Side-chain preferences of a minibinder against a bacterial BFN domain-containing protein

The binder covers a surface of its target, a bacterial BFN domain-containing protein, that runs from a group of strands and their adjoining loops across to the helices near the C-terminus. It is a 79-residue minibinder with three helices, and it meets this surface mainly through the first and third. All structures and outcomes described here come from model predictions, and none has been measured in an experiment.

Target sequence: MREAEIKALLLDPVSHAPVVFLKDRHSTQTILIQIGEAEAISIANELQNKEFVRPLSHDLMKKIIETLNGTVEKIVINDIKEEVFYATISLRKQNGEIKELDARPSDSLALAVRMGVPIYVNEDVFAAAAFESPFSDEDEFQDFIEQKMDLDEFKKFIHRR

Starting binder sequence: SPSLTSKQFDFFLVFLLYSQLFAAKFIRDHGPGDPDLQKLMRLLDELIALLAKPYKDAEAVFNVAWEIIQTMRRLIKKQ

A model of the two together, with the target as the first chain:
């Protein structure tokens, strides 16, 4: 399995559903994971370090784990079946025992961000679902926008791809 | 006119993502009232509509994406 990072959230142009861009830390390979709107807001707010007036569901999940003296070791996007992604949460109990929990990718990612734990994706999931992203970050995108390129050069650039 | 290839579609999906992020940040920092921002938002809706069609007319997508680039260049100068 490979360590990944949440690069961005977007709306899918076809479904209008929120999508997580999950990028391999050591390559340009990226997977797109469709999630719910509430979960997208939860992830986005934590990535921006926003404080909330009231706890969200994922904040409560974190507090429950901590109250029981547990921790999250990692999360893994471990499978894809019929275009649906699956995840596990590795929970360390108070006694040191590790428990693997099946969870939605959206909940797993929201907890991983809140608890600062690594996100992994299995090799088979990358092989089945990944694509090469043309931009690694917003800075590369802005550099592309600002290139001295006219329309004909732009068309040639796109046709080569 | 030909349809987008699979690689071209992936490029424009990521292009759309980063363009939406740019627009959201511009709104956060400058509000929604700038005429070029409003043009960018209409062009993003147009690109979304083109990408959602079963047949993705490559020339139409290129032209809309080019207008997005030109509009974003003007907005970048305002930051």
């Amino acid at each position: 399995m490979r360590e990944a990072e949440i690069k961005a959230l977007l709306l899918d142009p076809v479904s209008h559903a929120p999508v997580v861009f999950l990028k391999d830390r050591h390559s340009t390979q990226t997977i797109l994971i469709q999630i719910g709107e509430a979960e997208a807001i939860s992830i986005a707010n934590e990535l921006q370090n926003k404080e909330f007036v009231r706890p969200l569901s994922h904040d409560l999940m974190k507090k429950i784990i901590e109250t029981l003296n547990g921790t999250v070791e990692k999360i893994v996007i471990n499978d894809i079946k019929e275009e649906v992604f699956y995840a596990t949460i590795s929970l360390r109990k108070q006694n040191g025992e590790i428990k693997e929990l099946d969870a939605r990718p959206s909940d797993s990612l929201a907890l991983a961000v809140r608890m600062g734990v690594p996100i992994y994706v299995n090799e088979d999931v990358f092989a089945a679902a990944a694509f090469e992203s043309p931009f690694s970050d917003e800075d590369e995108f802005q550099d592309f926008i600002e290139q001295k390129m006219d329309l004909d050069e732009f068309k040639k650039f796109i046709h080569r791809r | 006119s030909p349809s987008l290839t699979s690689k071209q579609f992936d490029f424009f999906l990521v292009f759309l993502l980063y363009s939406q992020l740019f627009a959201a940040k511009f709104i956060r920092d400058h509000g929604p009232g700038d005429p070029d921002l409003q043009k960018l938002m209409r062009l993003l809706d147009e690109l979304i509509a083109l990408l959602a069609k079963p047949y993705k007319d490559a020339e139409a997508v290129f032209n809309v994406a080019w207008e997005i680039i030109q509009t974003m260049r003007r907005l970048i100068k305002k930051q």

Each trial mutates the working design, meaning the best binder so far, and is judged against it.

Trial 1 makes Ile48Leu in helix 2 and is predicted to be neutral. Isoleucine rests against target Pro13, and leucine keeps that contact while reaching the neighboring Val14. Other contacts are both gained and lost, perhaps offsetting one another. The starting sequence remains the working design.

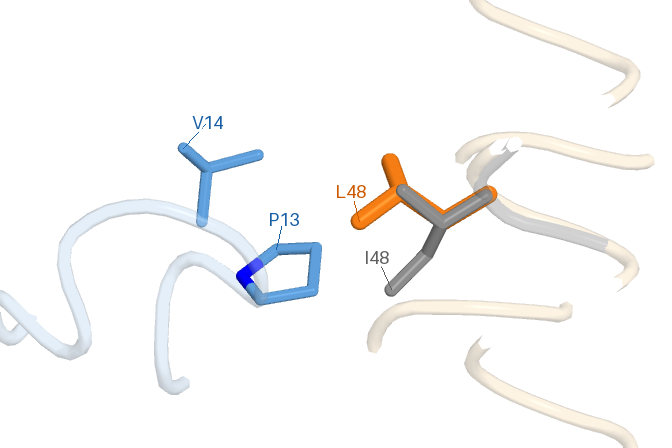
Ile48Leu beside target Pro13 and Val14, with the earlier binder overlaid on the new pose, the old side chain in gray, the new in orange and target residues in blue. Dashes in these pictures mark polar contacts in a single prediction; the text follows the consensus of the predictions, so the two can differ.

In trial 2, Trp66Ile in helix 3 leaves expected affinity about unchanged. Tryptophan spans target Met149, Asp150, Leu151 and Phe154, whereas isoleucine reaches only Leu151 and Phe154. Covering those hydrophobic side chains may be most of what this position needs to do. Tryptophan stays.

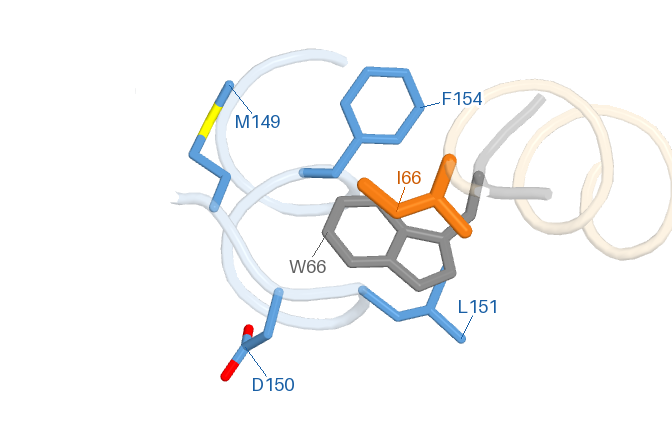
Trp66Ile with target Met149, Asp150, Leu151 and Phe154.

Trial 3, Leu21Arg/Phe62Glu, is computed to be favorable. In helix 3, phenylalanine lies against target Ile158 and His159, while glutamate still touches Ile158 and hydrogen-bonds to the histidine, plausibly a better match for that polar ring. Position 21 in helix 1 only grazes target Glu138 with either side chain. Elsewhere, binder Lys7 gains contacts with target Ala130 and Phe131, and binder Lys25 loses its salt bridge to target Glu138. The effects of the mutations cannot be separated, and both enter the working design.

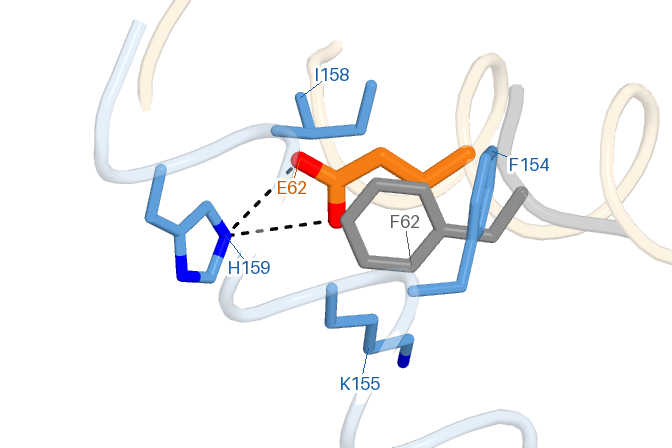
Phe62Glu with target Phe154, Lys155, Ile158 and His159.

Leu16Lys, in trial 4, is expected to reduce affinity. This helix 1 leucine sits against target Pro13, but lysine merely brushes target Ser15, and binder Ile48 also loses the proline. A charged side chain is probably a poor cover for the nonpolar ring. Leucine is retained.

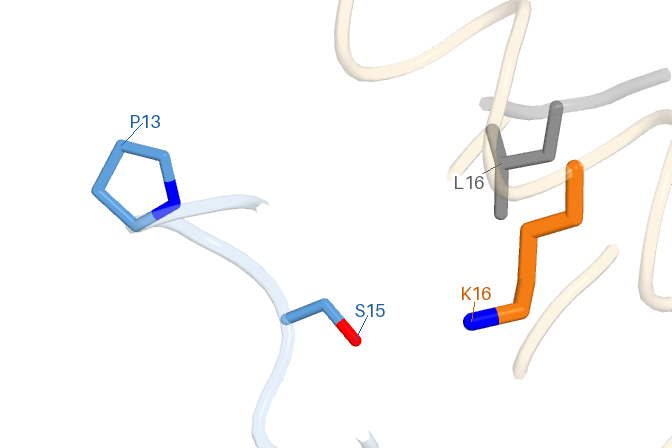
Leu16Lys with target Pro13 and Ser15.

With Leu13His/Ile48Tyr, the trial 5 variant is less likely to bind, by the model. In helix 1, histidine replaces leucine's packing against target Asp12 and Leu32 with a hydrogen bond to Asp12 and contact with Pro13. Tyrosine extends beyond target Pro13 to Leu11, Asp12 and His16, hydrogen-bonding to His16 and the Asp12 backbone. Binder Lys7, however, lets go of target Ala130 and Phe131, which may outweigh the new bonds. Neither mutation is kept.

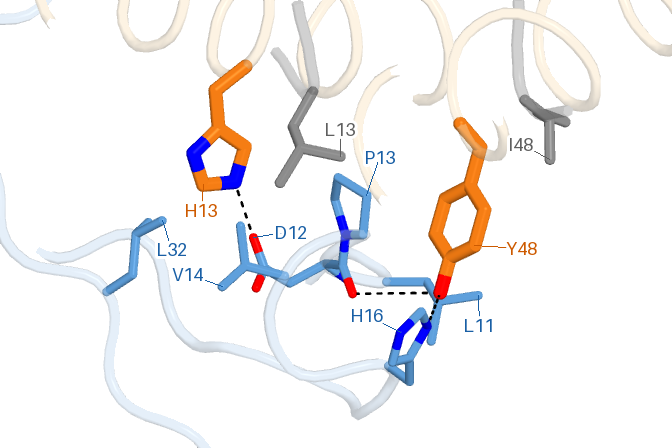
Leu13His/Ile48Tyr with target Leu11, Asp12, Pro13, His16 and Leu32.

Trial 6 combines Phe11Met/Ala52Met/Gln79Ile and is predicted to be deleterious. Binder Phe11, in helix 1, nestles among target Pro134, Phe135, Phe144, Phe157 and Ile158, and methionine there loses all the aromatic partners. Binder Met52 reaches target His16, Ile79 makes no lasting contact, and Lys7 again disengages. Poorer filling of the aromatic cluster is a likely cause, although the trial does not isolate it. The set is discarded.

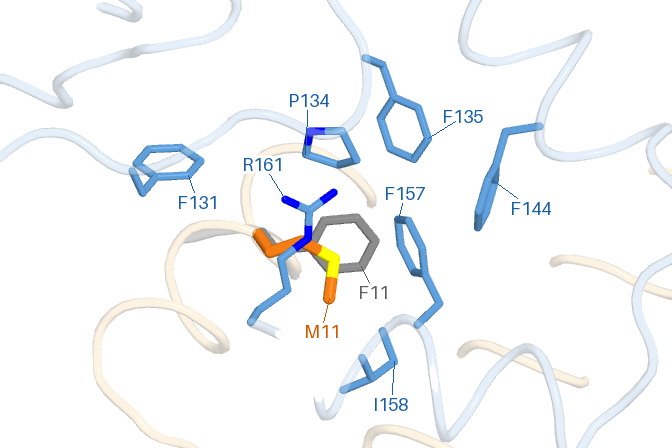
Phe11Met among target Pro134, Phe135, Phe144, Phe157 and Ile158.

For Leu16Ile in trial 7, the prediction is neutral. Both isomers lie against target Pro13. Together with the lysine result, this suggests that nonpolar character matters more here than exact shape. The working design keeps leucine.

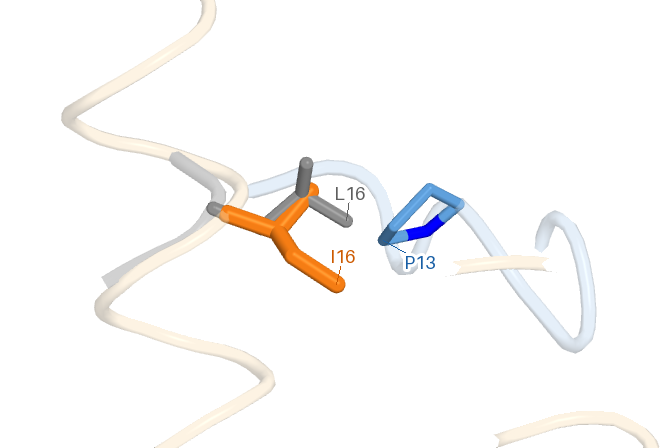
Leu16Ile beside target Pro13.

Trial 8 applies Ile48Leu to the working design, which now carries Arg21 and Glu62, and is computed to be unfavorable. Either side chain touches only target Pro13, so the local contacts do not explain the result. The cost may lie farther away, where binder Lys7 loses target Ala130 and Phe131. Isoleucine stays.

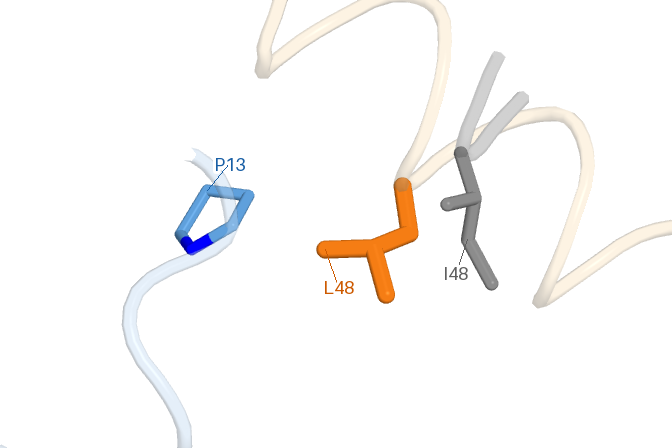
Ile48Leu beside target Pro13.

Ala65Arg/Ile69Glu, in trial 9, is expected to reduce affinity sharply. In helix 3 of the working design, Ala65 meets target Phe154, and Ile69 meets target Ile145 and Phe154. The variant cannot be placed reliably on the target, so its contacts are unknown. Forcing charges onto this hydrophobic patch, with a bulky arginine in an alanine's space, plausibly disrupts the fit. Both mutations are dropped.

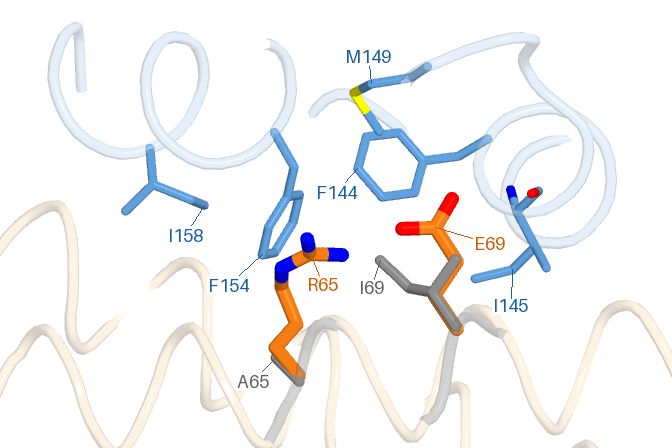
Ala65Arg/Ile69Glu overlaid on the earlier design's pose, with target Phe144, Ile145, Met149, Phe154 and Ile158.

Trial 10 makes Leu13Lys, which is predicted to be beneficial. Where leucine lies against target Asp12 and Leu32, lysine forms a salt bridge with Asp12 and runs alongside Pro13, although binder Ile48 slips away from that proline. Charge pairing probably accounts for the gain, and the mostly uncharged histidine of trial 5 offers only a hydrogen bond to the same aspartate. Lys13 joins the working design.

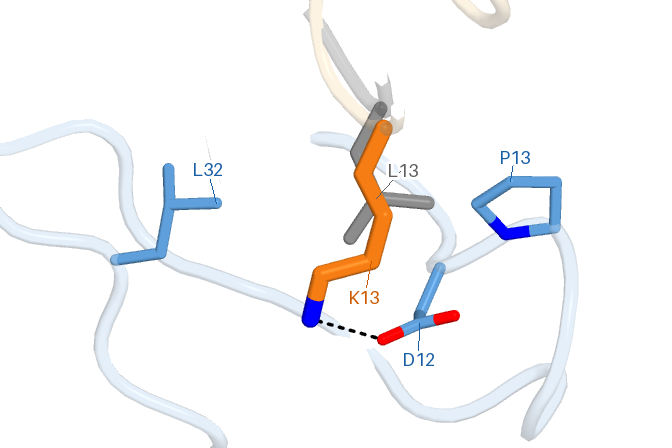
Leu13Lys with target Asp12, Pro13 and Leu32.

In trial 11, Ile48Leu is made alongside binder Lys13 and is expected to enhance affinity. Isoleucine now scarcely reaches target Pro13, whereas leucine settles against target Val14, and binder Lys13 adds packing with target Asp12 and Val14. The same mutation has thus been computed as neutral, unfavorable and favorable in different backgrounds, suggesting that its value depends on how its neighbors engage this target loop. Leu48 is carried forward.

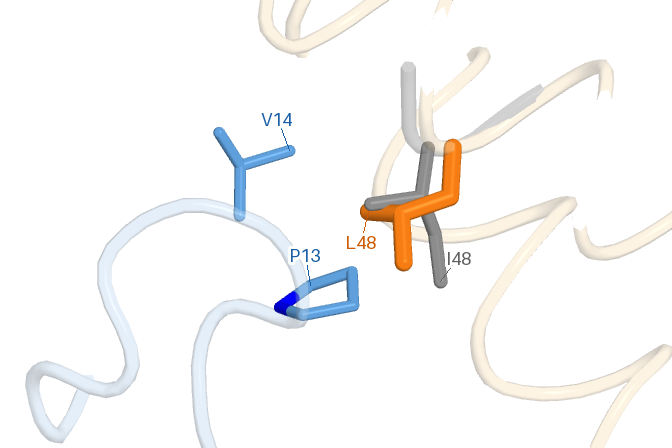
Ile48Leu with target Pro13 and Val14.

The trial 12 variant, Lys7Tyr/Tyr18Val in helix 1, is far less likely to bind, by the model. Lysine hydrogen-bonds to the backbone of target Ala127 and Ala130, while tyrosine in its place only rests against Phe131 and Arg161. At binder position 18, valine keeps target Phe135 and Phe141 but gives up Asp137, Glu138 and a hydrogen bond to the Ser136 backbone. Either loss could be costly, and neither mutation is kept.

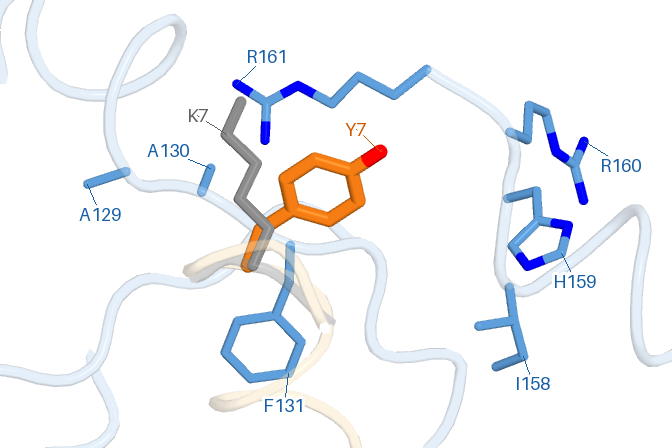
Lys7Tyr with target Ala129, Ala130, Phe131 and Arg161.

Trial 13, Arg73Thr/Ile76Leu in helix 3, is computed to make little difference. Arginine hydrogen-bonds to the backbone of target Ile145, Gln147 and Met149, whereas threonine hardly reaches the surface. Leucine at binder position 76 retains target Gln142 and Glu146 but loses Ile145. The contacts do not explain this tolerance, though exposed hydrogen bonds often add little because water competes for them. The working design is unchanged.

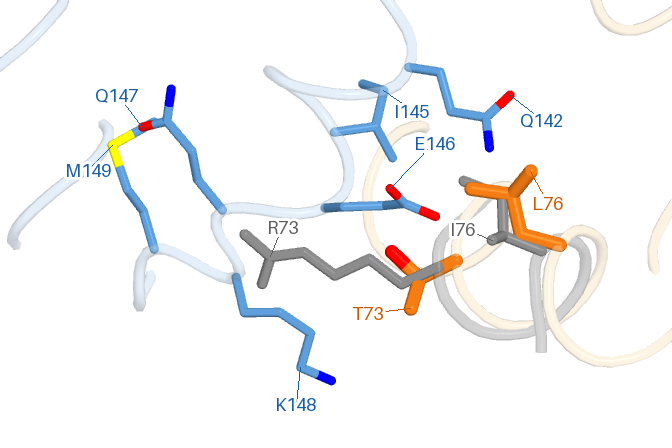
Arg73Thr/Ile76Leu with target Gln142, Ile145, Glu146, Gln147 and Met149.

Thr5Asn/Leu17Val/Tyr18Phe, in trial 14, is predicted to be beneficial. In the binder's N-terminal loop, asparagine turns a glancing contact with target Arg161 into a hydrogen bond to its backbone. Binder position 17 shifts from target Leu10 to Pro13. Phenylalanine loses tyrosine's hydrogen bond to target Ser136 but still covers Phe135 through Glu138 and Phe141, so the hydroxyl appears dispensable. No single mutation can be credited, and all three are adopted.

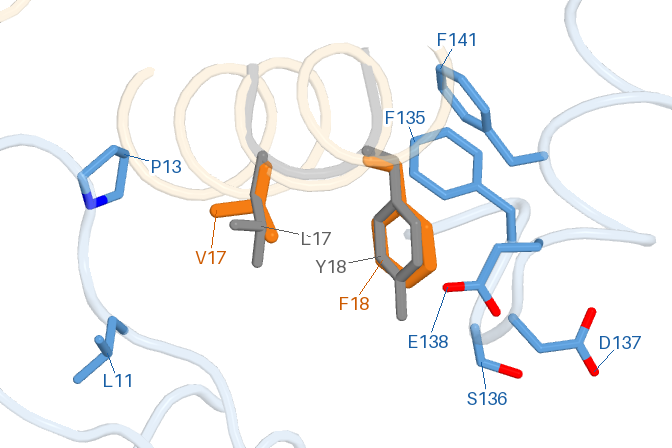
Leu17Val/Tyr18Phe with target Pro13, Phe135, Ser136, Asp137, Glu138 and Phe141.

In trial 15, Glu62Gln/Met72Trp gives a variant about as likely to bind, by the model. Glutamine preserves the hydrogen bond to target His159 while its packing moves from Ile158 and His159 to Phe154 and Lys155, which suggests that a negative charge is not essential. Tryptophan touches target Phe141 and Ile145 just as methionine does. The pair is not carried forward.

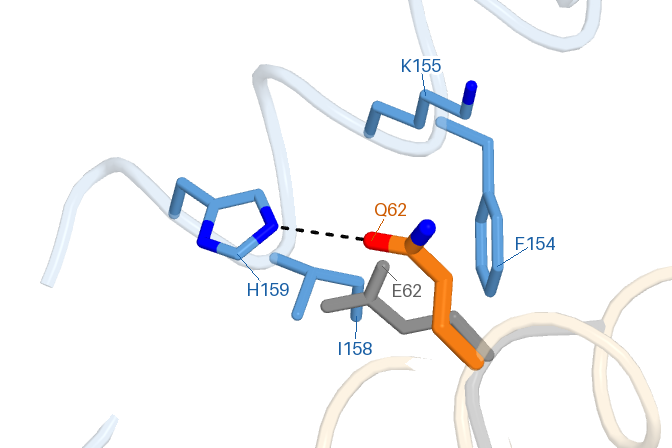
Glu62Gln with target Phe154, Lys155, Ile158 and His159.

Trial 16 makes Phe18Met/Ala52Trp/Met72Leu and is computed to be unfavorable. Methionine at binder position 18 keeps most of the ring's partners but loses target Glu138. Binder Trp52 firms up a marginal contact with target Val14, Leu72 keeps target Phe141 and Ile145, and binder Leu48 parts from target Pro13. Loss of the flat ring or crowding near the loop may be responsible. The set is rejected.

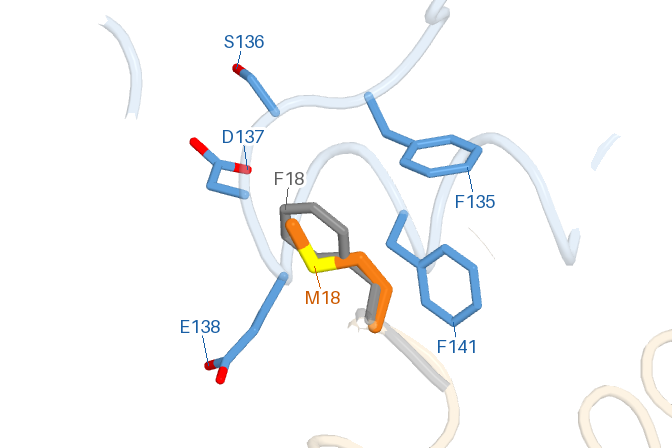
Phe18Met with target Phe135, Ser136, Asp137, Glu138 and Phe141.

Ser19Ala, in trial 17, is predicted to be neutral. This helix 1 serine only skims target Phe141, and alanine makes fuller contact, apparently over too small an area to matter. Serine stays.

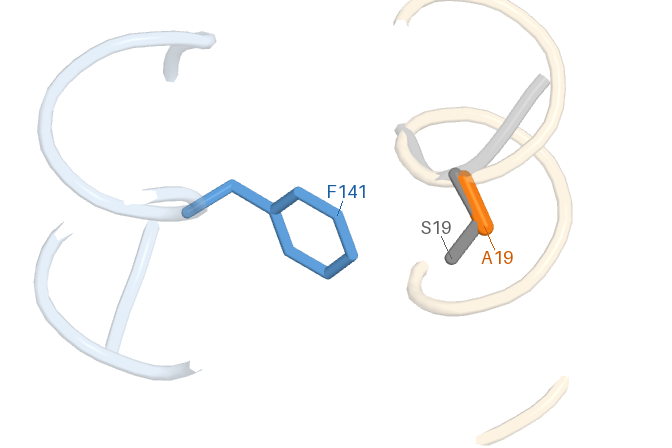
Ser19Ala beside target Phe141.

The best design overall is the working design from trial 14. It carries Thr5Asn/Leu13Lys/Leu17Val/Tyr18Phe/Leu21Arg/Ile48Leu/Phe62Glu, has a confidently modelled interface, and is far more likely to bind than the start, by the model.

Final binder sequence: SPSLNSKQFDFFKVFLVFSQRFAAKFIRDHGPGDPDLQKLMRLLDELLALLAKPYKDAEAVENVAWEIIQTMRRLIKKQ

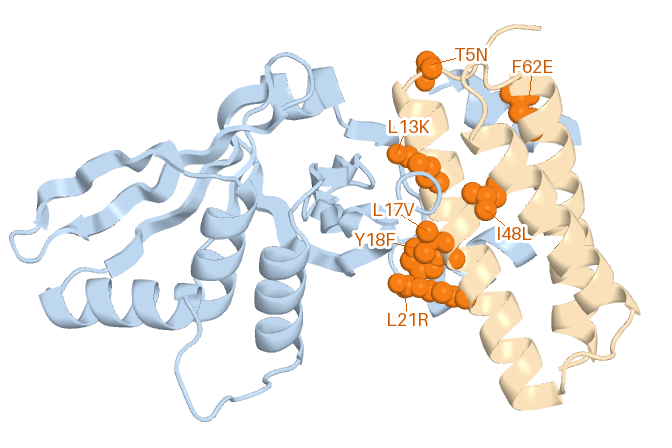
The whole final complex, with the target in pale blue, the binder in pale orange and side chains that differ from the start as orange spheres.

Against this target, the predictions favor a hydrophobic center with matched polar groups at its rim. In the center, they favor aromatic rings at binder positions 11 and 18, facing the target's phenylalanines, and nonpolar residues at 65 and 69, facing the patch formed by target Ile145 and Phe154. These preferences are inferred from combined mutations. At the target loop around Pro13, single mutations support lysine at binder position 13 to pair with target Asp12, leucine or isoleucine at 16, and leucine at 48 once Lys13 is present. Elsewhere on the rim, the favored designs have Lys7 bonded to the target backbone and a hydrogen-bonding residue at 62 facing target His159. In the final model, binder Asn5 also bonds to target Arg161, and binder Arg21 forms a salt bridge with target Glu138.

Binder positions 19, 66, 73 and 76 tolerate the substitutions tried. The predictions argue against placing charges at 16, 65 or 69, removing the rings at 11 or 18, and adding peripheral contacts at the expense of those made by Lys7.